# Mutating a minibinder against cytolethal distending toxin subunit A/C

This site on cytolethal distending toxin subunit A/C from Glaesserella parasuis posed a mixed chemical problem. Aromatic rings lay beside acidic side chains and backbone polar groups, so a binder had to cover nonpolar surface while accommodating charges and hydrogen-bonding atoms.

Target sequence: MLATSPSNTAEFNDFISIMGQNGAVITMWSVDRRSWLWMYPPLNSQDFGKLRNWRIERSFRQEHFRFTNQQMGSCMQAYGNGVIQDSCDPNNLDQDFELLPTSTGSVFIKSVSQQRCLTYNAVSTTGYFTLTLDRCDDKRITPLHDQTFYLTPPLLSANPL

Starting 94-residue binder: QSLFDLVRALVSRGGGYVSFRAISLLLIRLYEEDIKDDPKAQKLVKRLRKALQEYQDKARENGEDPDAPKEMRLTEEEWEVFLRLVERAAEAER

Co-folded model of the target and the binder:
């Protein structure tokens, strides 16, 4: 018996890009297991096609989410002071994230295992493409907007991969 | 312009140097079947994967862009194997 396909409409609607306020999107720059994830503007990353798109799935643990890559099917995973991609493992809490909504329609993306938020340093000229996990700014008196993301439509590939 | 032509133009100027971007783009396109009967290709791919990971680790540590035009040196034998793999990846794309 062949495995049943998910709904075609659900598959089309399942993918998004994850865009910082600086306009860069979370990108799988390298497809090797445990490679780091980076942020790049869409116009400067066309060669990476669907490596820039993610599916949001509810984790086996309620109220948590996972991000699976459109091209590779691997999962975003907290590791060290950042995020990598690796084979999806339903039991690995490092692949679980919380989405904390804001009043502007953006979200903080919080690692469940580390209790830290994805950060892209929107003001740095030398490292703004780097993703780190830092203390969440959601309760600072003067929050920096380098931890908030919009879940935007998936990017169309200029080059099919 | 085919992937083969682009990668060849990027890596042929220095005779045995290859950018990390070119390495990543090659590895994105290779399948396990492309190297399973080629021990020299298997050895090169293993070295390239390790080098690419170490490069990304260092770029991240230093706050640098991994997509910068930085290169690594290949031996003459490795260079010949690399070009063979680029040709295989380009053929598989069409």
């Amino acid at each position: 018996m062949l495995a049943t396909s998910p709904s075609n409409t659900a598959e089309f609607n399942d993918f998004i890009s994850i865009m910082g306020q600086n306009g860069a999107v979370i990108t799988m720059w390298s497809v090797d297991r445990r490679s780091w994830l980076w942020m790049y503007p869409p116009l400067n990353s066309q060669d990476f096609g669907k490596l820039r798109n993610w599916r949001i799935e509810r984790s086996f643990r309620q109220e948590h989410f996972r991000f699976t890559n459109q091209q590779m099917g691997s999962c975003m995973q907290a590791y060290g002071n950042g995020v990598i991609q690796d084979s999806c493992d339903p039991n690995n809490l490092d692949q679980d994230f919380e989405l904390l909504p804001t009043s502007t329609g953006s979200v903080f993306i919080k690692s469940v295992s580390q209790q830290r938020c994805l950060t892209y340093n929107a003001v740095s000229t030398t490292g703004y493409f780097t993703l780190t996990l830092d203390r969440c700014d959601d309760k600072r008196i003067t929050p920096l907007h380098d931890q908030t993301f919009y879940l935007t439509p998936p990017l169309l590939s200029a080059n099919p991969l | 312009q085919s992937l083969f032509d682009l990668v060849r133009a990027l890596v042929s100027r220095g005779g045995g140097y290859v950018s990390f971007r070119a390495i990543s783009l090659l590895l994105i396109r290779l399948y396990e079947e492309d190297i399973k009967d080629d021990p020299k290709a298997q050895k090169l791919v293993k070295r390239l994967r390790k080098a690419l990971q170490e490069y990304q680790d260092k770029a991240r540590e230093n706050g640098e862009d991994p997509d910068a035009p930085k290169e690594m040196r290949l031996t003459e034998e490795e260079w010949e194997v690399f070009l063979r793999l680029v040709e295989r990846a380009a053929e598989a794309e069409r």

All structures and binding effects described here were computed by a prediction model, and none was measured in the laboratory. Mutated positions always belong to the binder, and the parent sequence is the best design at that point.

## 1. Position 60

With R to H at position 60 in place, the target was predicted to be engaged far better than by the starting sequence. On helix 3, both residues lay against target W36 and W38 and hydrogen-bonded to the L131 backbone. Histidine gave up bonds to target N81 but reached T130, while binder P66 gained contact with target Y40. A compact ring may have suited this aromatic surface better than a long, charged chain. The mutation was kept.

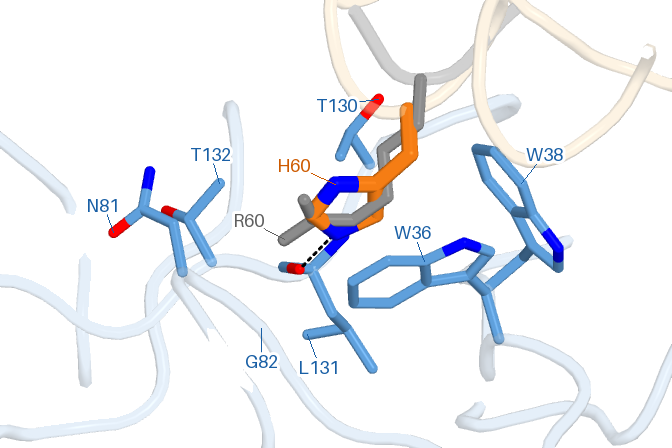
R to H at position 60 (old side chain gray, new orange), with target W36, W38, N81, T130 and L131 in blue. Only one of the repeated predictions is pictured each time, with dashes for its possible hydrogen bonds; the text counts only contacts that most of the models share.

## 2. Positions 2 and 33

The candidate with S to G at position 2 and E to V at position 33 seemed, as modelled, to bind far more strongly than the parent sequence. Neither position had a steady target contact before or after. Binder Y31 newly met target M72, suggesting an indirect effect attributable to neither mutation alone. Both were kept.

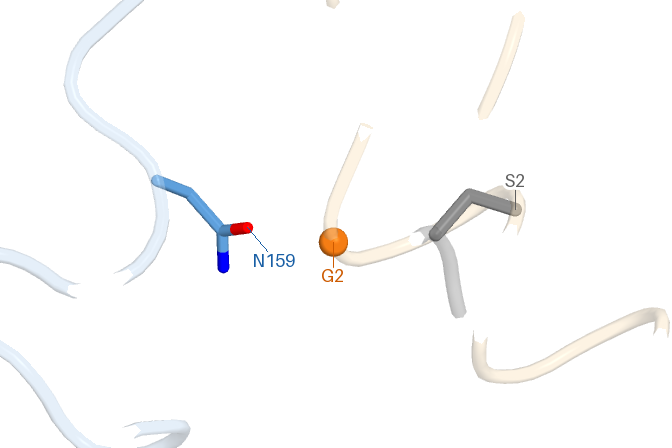
S to G at position 2, with target N159.

## 3. Position 67

If D to E at position 67 went ahead, the parent sequence was expected to remain the better binder. Both loop residues hydrogen-bonded to target W29, but with glutamate a side-chain bond to target Y40 replaced a backbone one. Despite added packing against W29, the extra methylene may have spoiled the loop's fit.

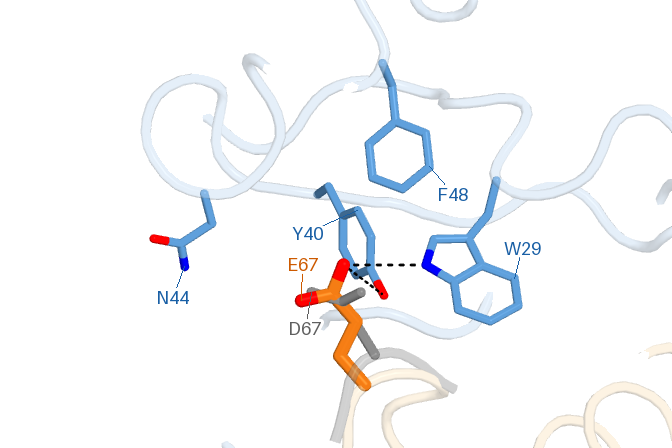
D to E at position 67, with target W29, Y40, N44 and F48.

## 4. Positions 20 and 25

Bearing F to L at position 20 and L to M at position 25, the binder was predicted to bind less strongly than the parent sequence. L20 met target W29 more fully, and M25 still lay against target D47 and F48. However, hydrogen bonds from binder Q56 to target S30 and binder D65 to target Y40 disappeared, perhaps outweighing the local gain.

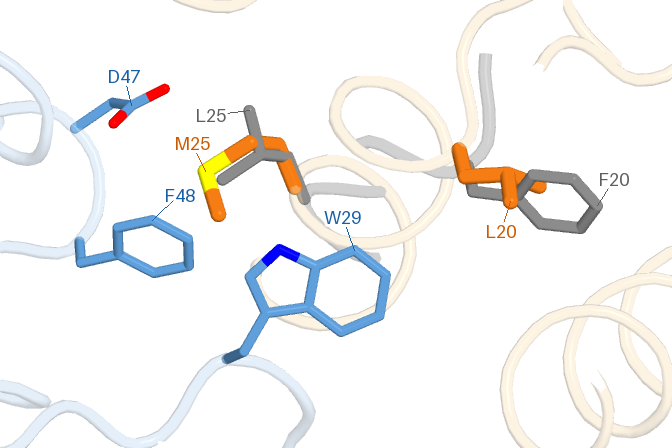
L to M at position 25 and F to L at position 20, with target W29, D47 and F48.

## 5. Positions 57 and 64

In the event of D to E at position 57 and E to Q at position 64, affinity was expected to fall far below that of the parent sequence. Position 57 kept its hydrogen bond to target W36, and position 64 still only grazed target W38 and T130. The contacts did not explain the loss.

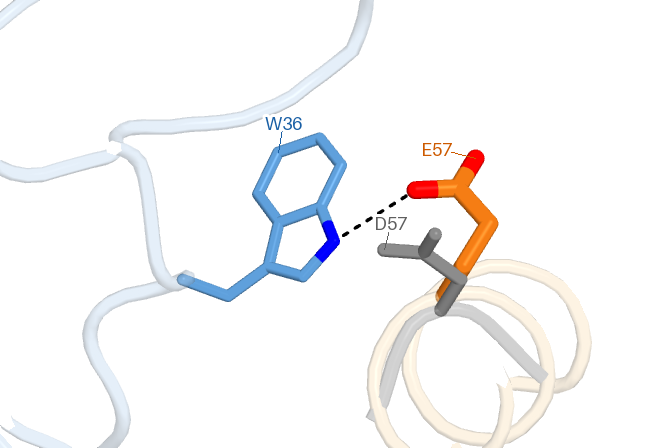
D to E at position 57, with target W36.

## 6. Positions 20 and 25

With F to L at position 20 and L to N at position 25, modelled engagement was worse than for the parent sequence. Position 20 remained peripheral. N25 hydrogen-bonded to target D47 but lacked leucine's packing against D47 and F48, possibly a poor exchange beside an aromatic ring. Binder D67 also lost its bond to target W29.

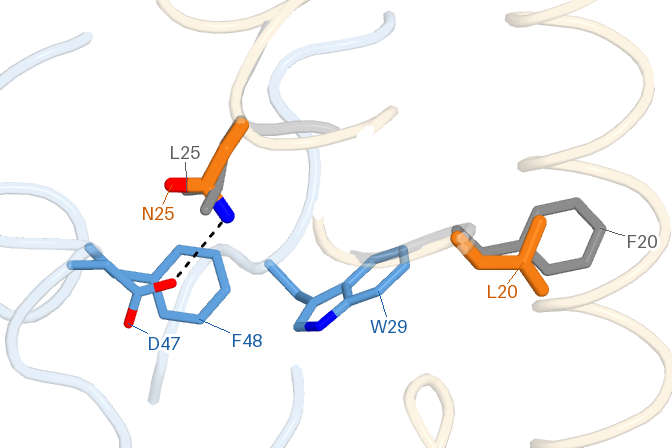
L to N at position 25 and F to L at position 20, with target W29, D47 and F48.

## 7. Positions 20 and 49

The candidate with F to L at position 20 and R to E at position 49 appeared in the prediction to bind far less strongly than the parent sequence. Binder R49 had formed a salt bridge with target D32, whereas glutamate put like charges together. Repulsion was a likely cause, although this mutation was not tested alone.

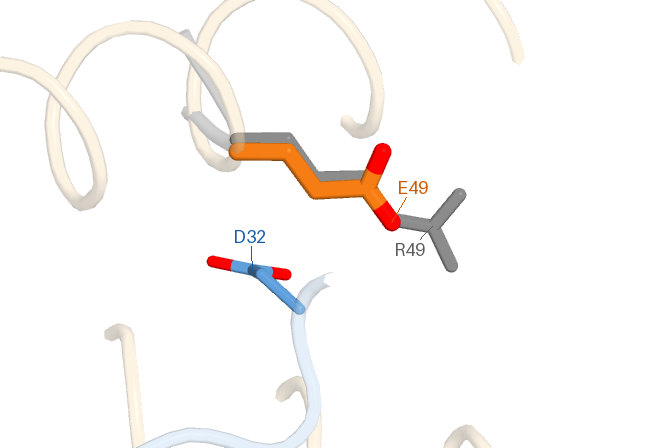
R to E at position 49, with target D32.

## 8. Positions 20 and 67

If F to V at position 20 and D to W at position 67 were adopted, the parent sequence was predicted to be much the better binder. V20 rested against target W29, and W67 against target Y40 and F48, but the hydrogen bonds of position 67 vanished. Added nonpolar contact apparently could not replace them.

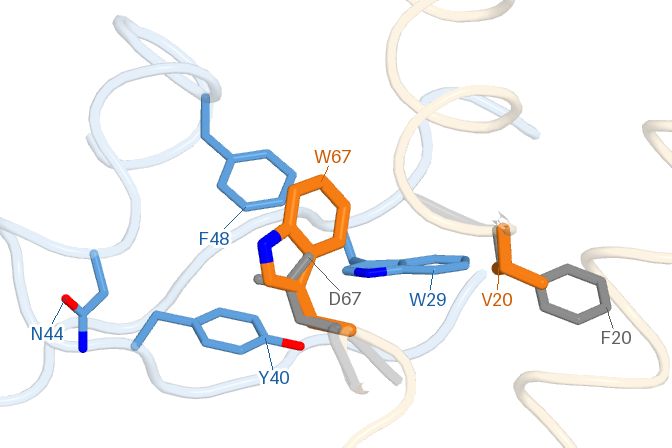
D to W at position 67 and F to V at position 20, with target W29, Y40 and F48.

## 9. Positions 63 and 66

Carrying G to A at position 63 and P to L at position 66, the binder had weaker computed binding than the parent sequence. A63 only brushed target T130. L66 retained proline's contacts with target W29 and W38 but lost Y40. Glycine and proline have unusual backbone preferences, so either replacement could have reshaped the loop.

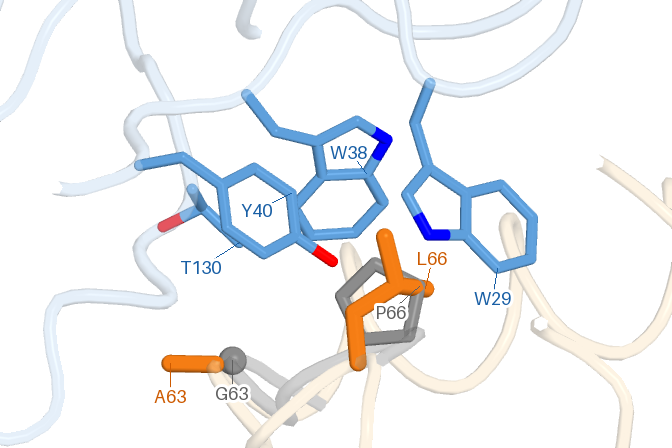
P to L at position 66 and G to A at position 63, with target W29, W38, Y40 and T130.

## 10. Position 56

Following Q to R at position 56, predicted affinity dropped far below that of the parent sequence. Arginine preserved glutamine's contact with target W29 and hydrogen bond to S30, but not the bond to W38. Binder H60 also lost its bond to target L131. Glutamine can accept a hydrogen bond from tryptophan and arginine's side chain cannot, which plausibly contributed.

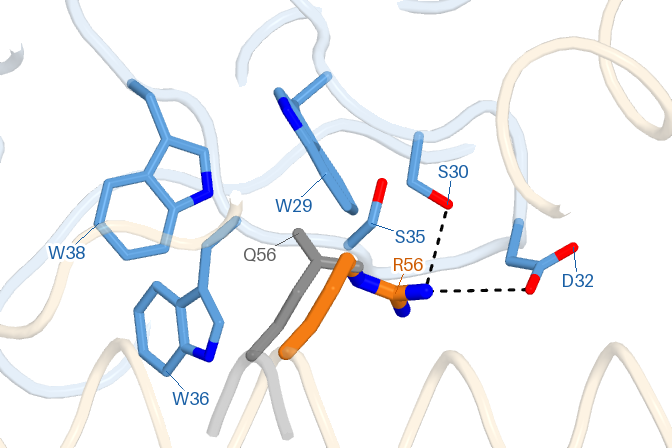
Q to R at position 56, with target W29, S30, S35 and W38.

## 11. Positions 1 and 66

With Q to R at position 1 and P to S at position 66 in place, predicted engagement was far worse than for the parent sequence. Position 1 had no steady contact in either form. Serine lost proline's packing against target W29, W38 and Y40, and binder H60 parted from target W38. Uncovering these rings was the likelier cause.

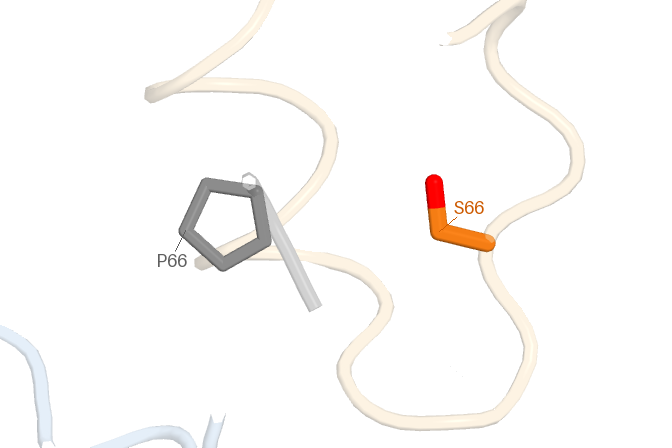
P to S at position 66, with the old binder laid onto the new pose and no target residue near enough to draw.

## 12. Positions 20 and 65

The candidate with F to Y at position 20 and D to P at position 65 seemed, by computation, to bind far more weakly than the parent sequence. Binder D65 had hydrogen-bonded to target Y40 and touched F129. In a shifted pose, proline instead met target W36, N81, G82 and T132, and binder R21 lost its salt bridge to target D47. Y20 stayed marginal, so an altered loop may have displaced the binder.

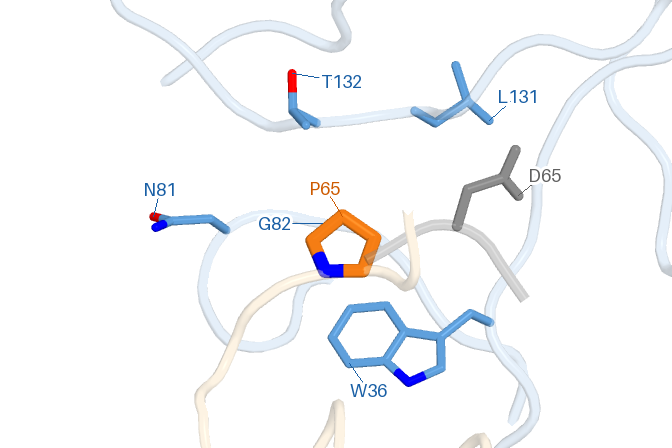
D to P at position 65, with the old binder laid onto the new pose beside target W36, N81, G82 and T132.

## 13. Position 27

If L to K at position 27 was introduced, the parent sequence was expected to stay the stronger binder. Leucine had only skimmed target V31 and D32, while lysine formed a salt bridge with D32. However, binder L25 lost contact with target D47 and F48, suggesting that the new charge pair came at the expense of helix 2 packing.

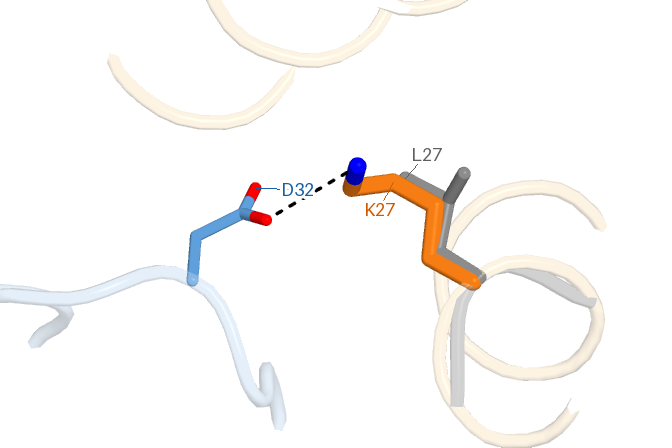
L to K at position 27, with target D32.

## 14. Positions 27 and 28

Bearing L to E at position 27 and I to E at position 28, the binder was modelled as binding less strongly than the parent sequence. E27 brought a like charge near target D32. E28 still touched target V31 but lost isoleucine's contacts with F48 and L51. Both repulsion and lost hydrophobic packing could have contributed.

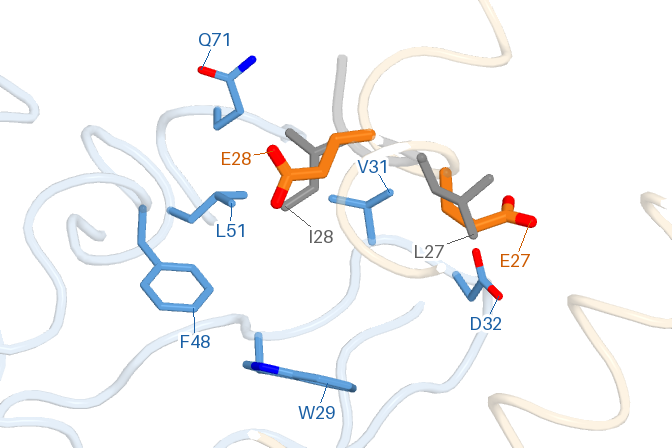
I to E at position 28 and L to E at position 27, with target V31, D32, F48 and L51.

## 15. Positions 4 and 19

In the event of F to V at position 4 and S to P at position 19, affinity was expected to rise above that of the parent sequence. Neither site, in helix 1 and strand 1 respectively, steadily touched the target before or after, so contacts left the gain unexplained. Both mutations were kept.

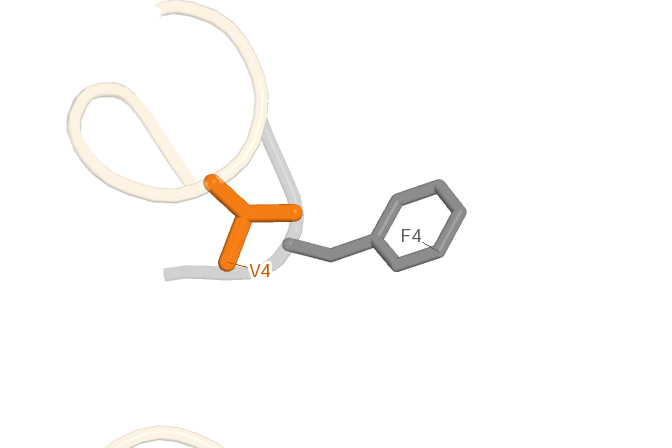
F to V at position 4, with no target residue near enough to draw.

## 16. Position 93

With E to A at position 93, the target was predicted to be engaged about as well as by the parent sequence. This helix 4 site went from no steady contact to a glancing one with target L161, while binder R21 lost contact with target F48. The mutation was not kept.

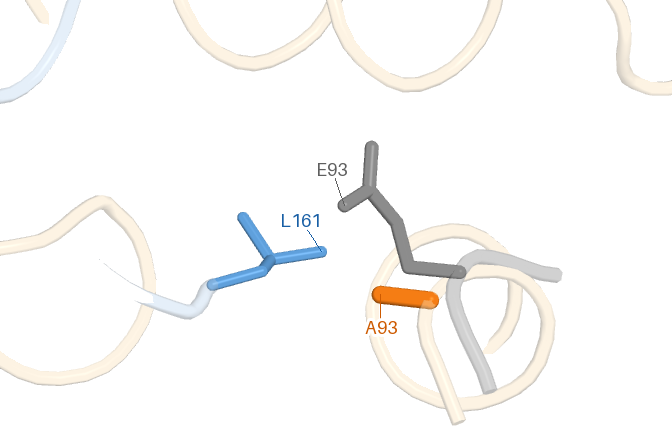
E to A at position 93, with target L161.

## 17. Position 40

The candidate with K to A at position 40 seemed, as modelled, to bind about as strongly as the parent sequence. Neither side chain at this helix 3 site held a target contact, consistent with a neutral change. The parent sequence was retained.

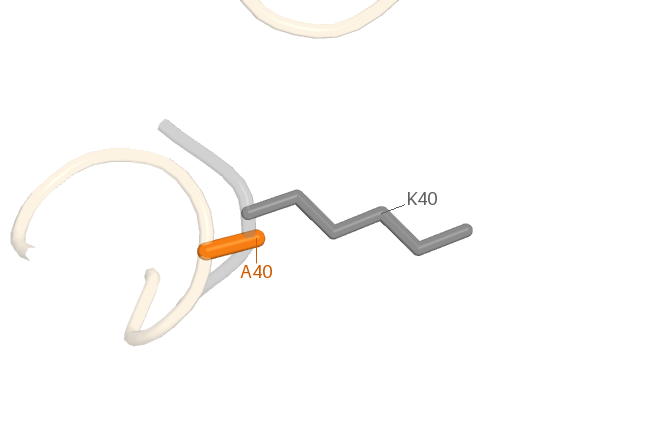
K to A at position 40, with no target residue near enough to draw.

## 18. Position 64

If E to G at position 64 went ahead, the parent sequence was predicted to remain the better binder. Glutamate had only brushed target W38, F129 and T130. With glycine, however, binder D65 lost its bond to target Y40 and contact with F129, and binder D67 lost its bond to target W29. Added flexibility may have loosened the loop.

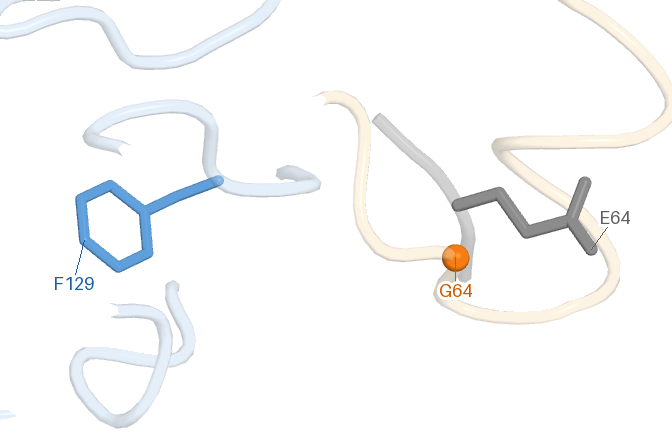
E to G at position 64, with target F129.

## The final design and what the target favored

Candidate 15 was the best overall, with far better predicted binding than the start. It carried S to G at position 2, F to V at position 4, S to P at position 19, E to V at position 33 and R to H at position 60.

Final sequence: QGLVDLVRALVSRGGGYVPFRAISLLLIRLYEVDIKDDPKAQKLVKRLRKALQEYQDKAHENGEDPDAPKEMRLTEEEWEVFLRLVERAAEAER

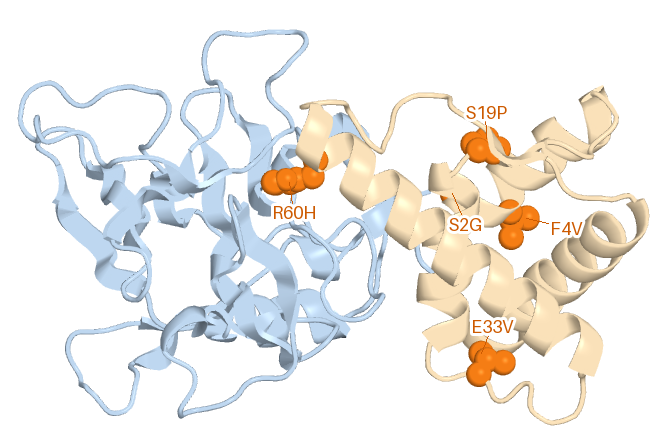
The final complex, with the target pale blue, the binder pale orange and side chains that differ from the start as orange spheres.

The predictions favored compact rings and well-placed hydrogen bonds against the target's aromatic residues. Histidine at binder position 60, the only improvement isolated to one mutation, covered target W36 and W38, and proline at position 66 covered target W29, W38 and Y40. Around them, binder Q56 bonded to target S30 and W38, while short aspartates at positions 57, 65 and 67 bonded to target W36, Y40 and W29, respectively.

On helix 2, the favored designs kept aliphatic L25 and I28 against the patch around target F48, and S24 bonded to the backbone of target W29. Positive side chains at binder positions 21 and 49 paired with target D47 and D32.

The predictions disfavored arginine at position 56, glutamate at 67, lysine at 27 and glycine at 64. Paired mutations also argued, less directly, against acids near target D32, polar residues at positions 25 and 28, and replacing binder D65 or P66. A new local contact often failed to improve predicted binding when established contacts were lost elsewhere.